# Nanobody substitutions against a bacterial tetratricopeptide repeat protein

Target sequence: MEMNEQLHQKIVKLCEEGDQFAELQQMSEAIAFYQRALELVPEPKEKWSAATWIYGTLGDTYFLIKNYEDAIRSLEYALKCPDGNENPFLLLRLGESFYELGEFEKAKAYLYKAYQIEDYKIFFQEDDKYFKLIIELI

Starting nanobody, numbered sequentially along the chain: QVQLQESGGGLVQAGGSLRLSCAASGSISSFNSVGWYRQAPGKQREFVAISRFGSPFYAGSVKGRFTISRDNAKNTVYLQMNSLEPEDTAVYYCNVRGLSARYWGQGTQVTVSA

The predicted pose of the binder on its target:
């Protein structure tokens, strides 16, 4: 399914602006730009690769500001979008978000799936506690 | 600290092809986004292609002609450029990005002659 070219460019530009704010640690502004980009994605949003991209990015950003509930919501939507299913980075962040909320059985499930796909390397820059949660399953 | 080095640029005639490579000094498996940007003389840097969460997006001017890919085992990002046009002349920069880190390459010149 192909998105209108001009609409696609608007979405990408908004996401790039969001990324610039995130790099400056201005996360509220970054989220606002990603949400504006998401509003431009045609319904049903889950049919578009742009939705995977934006929901995944929102999930990452919510995680960084410790809004784990909104991170989970965003990441679960991203998993339903094109190329989101079994995406190891989405699974990693989802598992980490569940961990932070104390949902350890869900955290184990998602973190272990990420490990099965990318092994230890995906945890290289993460807090050791996440990998330690799944070490018994290895 | 990841360092990126582009290669594969050069001079090519319109209608030709080039494959750019971007070699990383370390693992890129934990970066959810890889991309290529370009800057022509006197212009601002512009988006060319970004793959985020495995989903590639392209600037309208290159869609159908350029393909971004990555090989995590080789820590390398690629840009296959086909049907090149003089308007594609620019310095091309690769980029990798995760949650708290982004890295840029030094750039490689692509010149497309009429």
């Amino acid at each position: 399914m192909e998105m209108n070219e001009q609409l696609h460019q608007k979405i990408v530009k908004l996401c790039e602006e969001g990324d610039q704010f995130a790099e400056l640690q201005q996360m509220s502004e970054a989220i606002a730009f990603y949400q504006r980009a998401l509003e431009l994605v045609p319904e049903p949003k889950e049919k578009w690769s742009a939705a995977t991209w934006i929901y995944g990015t929102l999930g990452d950003t919510y995680f960084l500001i410790k809004n784990y509930e909104d991170a989970i919501r965003s990441l679960e939507y991203a998993l339903k979008c094109p190329d989101g299913n079994e995406n190891p980075f989405l699974l990693l962040r989802l598992g980490e978000s569940f961990y932070e909320l104390g949902e350890f059985e869900k955290a184990k499930a998602y973190l272990y799936k990420a490990y099965q796909i990318e092994d230890y390397k995906i945890f290289f820059q993460e807090d050791d506690k996440y990998f330690k949660l799944i070490i018994e399953l290895i | 600290q990841v360092q990126l080095q582009e290669s594969g640029g050069g001079l090519v005639q319109a209608g030709g092809s080039l494959r750019l490579s971007c070699a990383a000094s370390g693992s890129i498996s934990s970066f959810n986004s890889v991309g290529w940007y370009r800057q022509a003389p006197g212009k601002q840097r512009e988006f060319v292609a970004i793959s985020r969460f495995g989903s590639p997006f392209y600037a309208g001017s290159v869609k159908g002609r350029f393909t971004i890919s990555r090989d995590n085992a080789k820590n390398t990002v690629y840009l296959q450029m086909n049907s090149l046009e003089p308007e594609d002349t620019a310095v091309y920069y690769c980029n990798v990005r995760g949650l708290s880190a982004r890295y840029w390459g030094q750039g490689t010149q692509v010149t497309v002659s009429a």

All structures and outcomes here are computational predictions, and none has been tested experimentally.

## 1. N32->R

Nanobody N32, in CDR1, hydrogen-bonds to target D60 and rests against target F89. Arginine here is predicted to be strongly deleterious, and no reliable binding pose emerges. Although its charge complements D60, the long, charged side chain may fit poorly beside F89. The starting design remains the incumbent, the best so far.

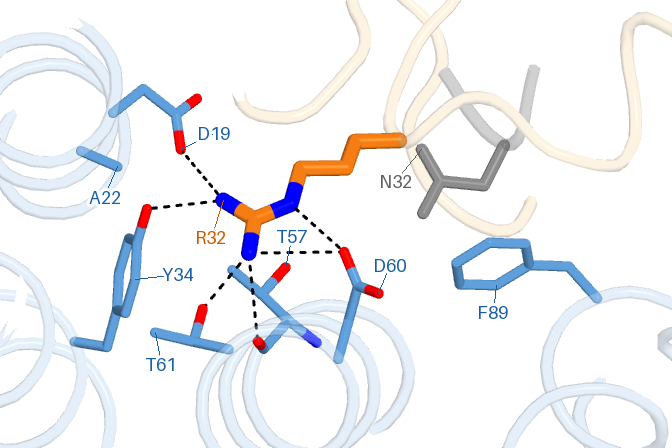
N32->R near target D60 and F89, with the old side chain gray, the new one orange and target residues blue. The close-ups each come from a single predicted structure, whose polar contacts are dashed; the discussion ignores those that don't recur across predictions.

## 2. R97->D + L99->R

In CDR3, R97 forms salt bridges with target D19 and E23, while L99 lies against target D60, F63, L64 and R93. The pair is predicted to be deleterious and is dropped.

D97 now sits near the equally negative D19. R99 gains a salt bridge to target E126 but also brings positive charge close to R93. Either repulsion could contribute.

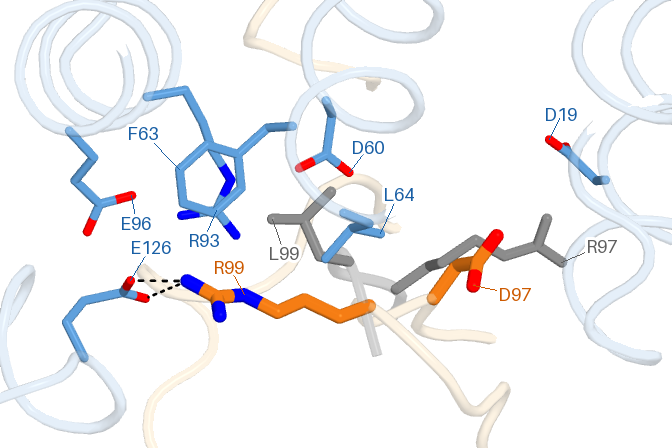
R97->D + L99->R with target D19, R93 and E126.

## 3. F53->V

F53, in CDR2, nestles among target W53, G56, F89 and L90, and its backbone hydrogen-bonds to target N87. Valine is predicted to be strongly deleterious, leaving the pose uncertain. It is still hydrophobic, but probably too short to fill the space the ring occupies.

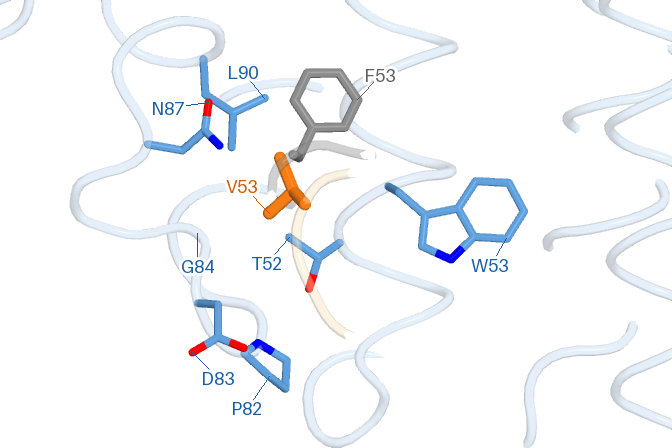
F53->V near target W53, N87 and L90.

## 4. R52->Y

R52, also in CDR2, makes a salt bridge with target D19, lies against target W53 and hydrogen-bonds to target T57. The substitution is predicted to be deleterious, with no dependable pose. Tyrosine can pack and hydrogen-bond, so the missing positive charge is a plausible cause.

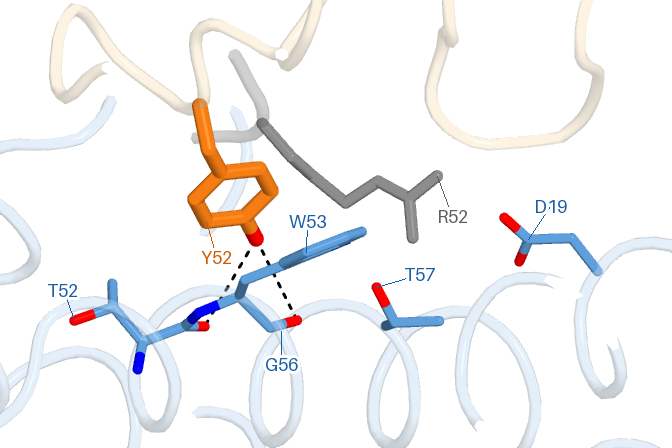
R52->Y with target D19, W53 and T57.

## 5. L99->Q

This variant puts a polar amide in place of the CDR3 leucine that touches target D60, F63, L64 and R93. It is predicted to be neutral, so the incumbent stays.

Q99 gives up that packing and hydrogen-bonds to the backbone of target Q125, while nanobody F57 loses contact with target A50. The trade seems even, suggesting that leucine is not essential here.

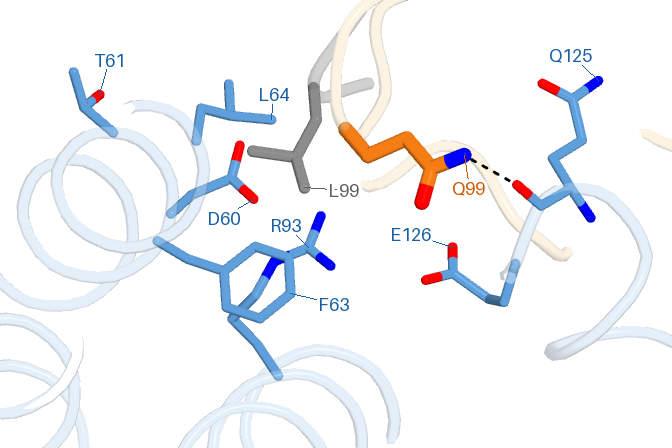
L99->Q among target D60, L64, R93 and Q125.

## 6. R52->W

Tryptophan replaces the CDR2 arginine that engages target D19, W53 and T57. The effect is predicted to be strongly deleterious, and the nanobody cannot be placed with confidence. The indole cannot form the D19 salt bridge, and its bulk may add crowding.

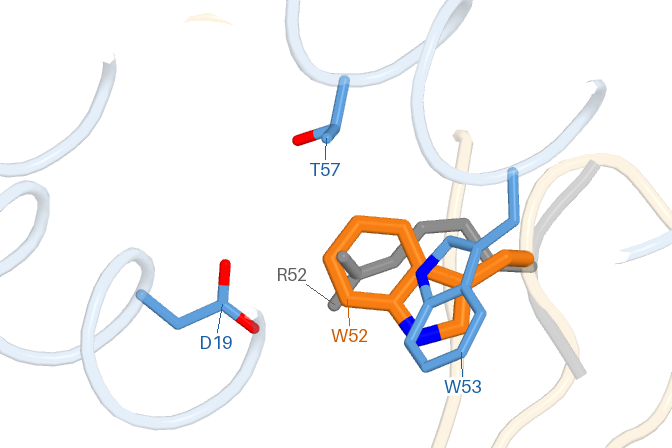
R52->W beside target D19, W53 and T57.

## 7. S30->W

S30, in CDR1, only grazes target F89, K121, I122 and Q125. Tryptophan is predicted to be neutral and is not kept.

W30 settles against target I122, F124 and Q125, and nanobody S55 picks up contact with target S49, including a backbone hydrogen bond. The contacts do not explain why this brings no gain.

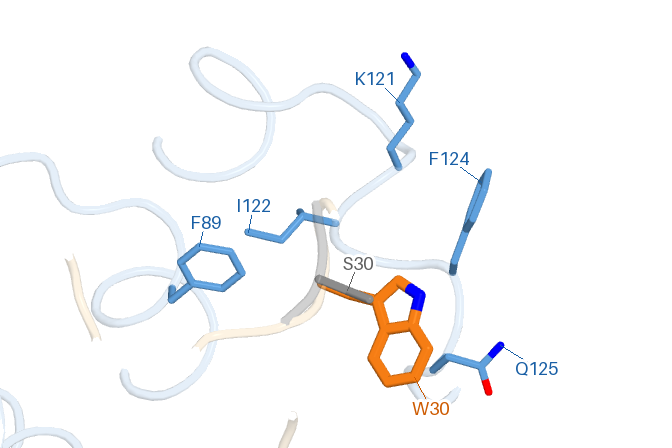
S30->W near target I122, F124 and Q125.

## 8. R97->D

Here the charge reversal is made alone, on the CDR3 arginine paired with target D19 and E23. It is predicted to be strongly deleterious and yields no trustworthy pose.

An aspartate facing these acids probably turns attraction into repulsion. Variant 2 suffers less, so L99->R may partly compensate there, perhaps through its salt bridge to E126.

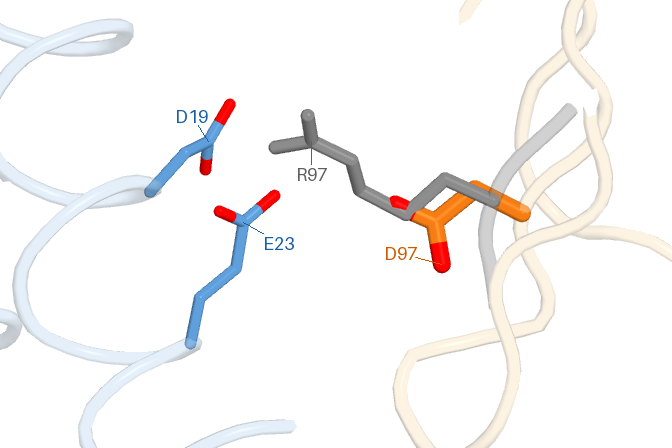
R97->D with target D19 and E23.

## 9. S30->I + R52->W

S30 brushes the target around I122, while R52 contacts target D19, W53 and T57. Together the substitutions are predicted to be strongly deleterious, with the pose unresolved. R52->W does comparable damage alone, so it could account for the result, and little can be learned about I30.

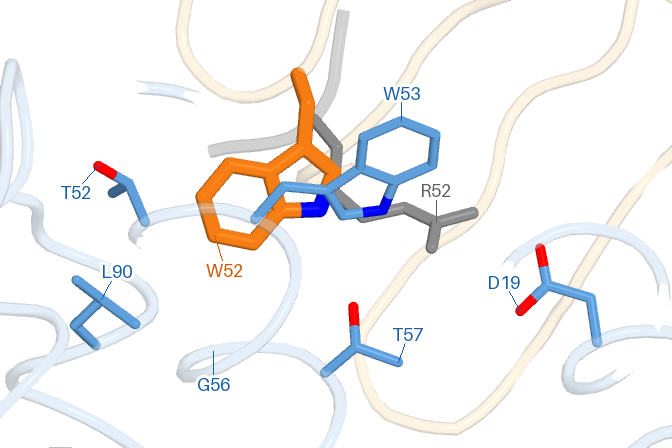
R52->W near target D19, W53 and T57.

## 10. N32->L + G54->K

N32 touches target D60 and F89, whereas G54, in CDR2, has no consistent partner on the target. This combination is predicted to be strongly deleterious, and no convincing pose is found.

Leucine may suit the D60 and F89 site poorly, or the CDR2 turn may need glycine's flexibility. The variant cannot separate these possibilities.

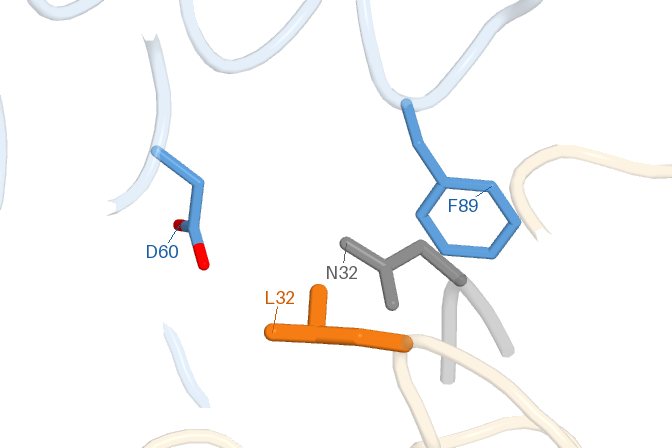
N32->L beside target D60 and F89.

## 11. N32->F

An aromatic ring replaces the CDR1 amide that hydrogen-bonds to target D60 and touches F89. The substitution is predicted to be beneficial, and this variant becomes the incumbent.

F32 lies against both D60 and F89, and the interface shifts around it. Nanobody R97 gains a salt bridge to D60, L99 reaches target L92, and framework K63 meets target E5. Meanwhile, nanobody Y37 loses target E16, and F53 loses its backbone bond to N87. A flat ring probably suits F89 better than arginine does, with R97 taking over as the polar partner of D60.

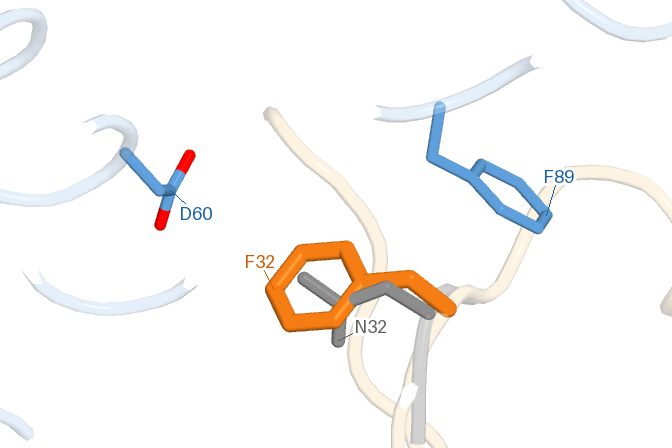
N32->F with target D60 and F89.

## 12. R52->F

With F32 in place, phenylalanine replaces the CDR2 arginine that contacts target D19, W53 and T57. It is predicted to be strongly deleterious, again without a reliable pose. All three aromatics now fare poorly here, suggesting that a ring beside W53 cannot make up for losing the charge pair with D19.

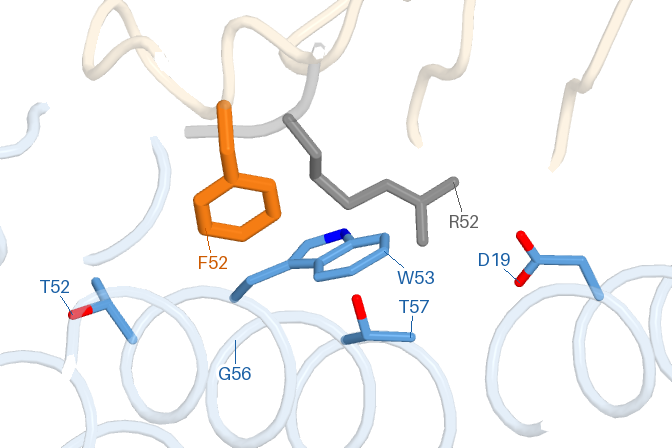
R52->F near target D19, W53 and T57.

## 13. F32->D + R102->K

F32 rests on target D60 and F89, and R102, in CDR3, forms a salt bridge with target E23. The pair is predicted to be strongly deleterious, so the incumbent is unchanged.

K102 preserves the salt bridge. D32 still touches F89 but places negative charge next to D60, and nanobody L99 loses its L92 contact and a backbone bond to R93. Repulsion at position 32 is the likelier cause, though neither substitution is tested alone.

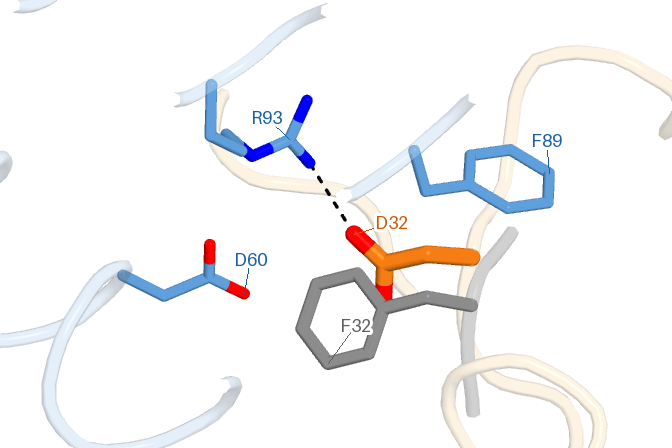
F32->D with target D60, F89 and R93.

## 14. S55->Y + F57->W

In CDR2, S55 only skims target S49 and W53, while F57 covers target H8, V12, C15, A50 and W53. The pair is predicted to be beneficial, and both substitutions join F32 in the incumbent.

Y55 lies against target S49, T52 and D83, hydrogen-bonding to D83 and the backbone of P82. W57 keeps the phenylalanine's partners and adds target I11. Nanobody Y58 also gains a backbone hydrogen bond with target Q9. The larger rings probably cover this surface more completely, but neither can be credited individually.

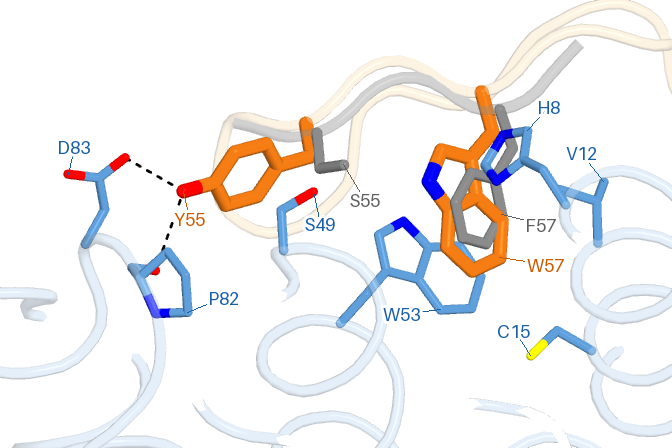
S55->Y + F57->W among target H8, V12, S49, W53 and D83.

## 15. L99->F

In the incumbent, L99 of CDR3 touches target L92 and R93, with a backbone hydrogen bond to R93. Phenylalanine is predicted to be beneficial and is carried forward.

F99 retains these contacts and extends to target D60, F89 and E126. Nanobody F53 regains its bond to N87, and S100 bonds to the backbone of target Q125 as A101 and Y103 lose contact with that residue. The broader ring likely fills space that leucine leaves open, without putting a positive charge beside R93.

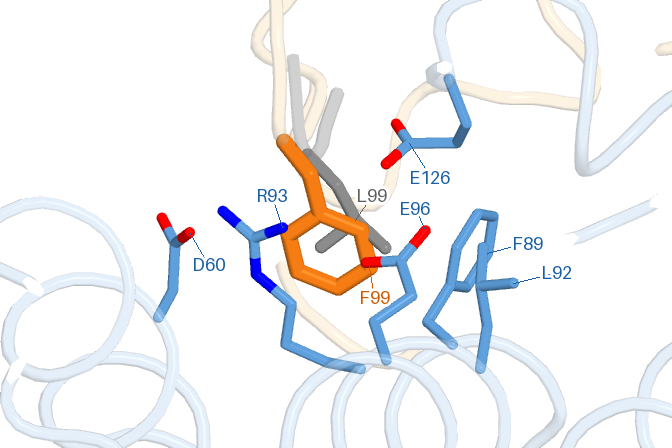
L99->F among target D60, F89, L92, R93 and E126.

## The resulting design

The best design overall carries N32->F + S55->Y + F57->W + L99->F. It is predicted to be a large improvement on the start, with a confidently modelled interface.

Final sequence: QVQLQESGGGLVQAGGSLRLSCAASGSISSFFSVGWYRQAPGKQREFVAISRFGYPWYAGSVKGRFTISRDNAKNTVYLQMNSLEPEDTAVYYCNVRGFSARYWGQGTQVTVSA

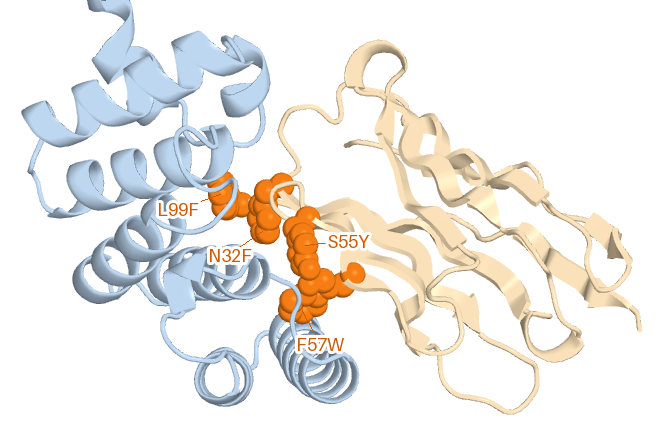
The whole final complex, with the target pale blue, the nanobody pale orange and the side chains that differ from the start as orange spheres.

## What this target wants from a binder

The predictions favor positive charge opposite the target's acidic helical surface. In the final model, nanobody R52 pairs with D19, R97 with D19 and D60, and R102 with E23. Arginine is the best-supported choice at 52 and 97, while lysine at 102 keeps the salt bridge but is never assessed alone.

They also favor aromatic rings around two target patches. Nanobody F32, F53 and F99 gather around target F89, with L90 and L92 alongside. Nanobody Y55 and W57, supported only as a pair, contact target W53, and W57 extends over H8, V12 and C15. The Y55 hydrogen bonds from variant 14 are absent in the final model, so its packing looks like the more dependable feature.

The models argue against aromatics at nanobody position 52, shrinking F53 to valine, aspartate at 97, and arginine or probably aspartate at 32. Bulk alone is not enough either, since tryptophan at 30 adds contact without any predicted benefit.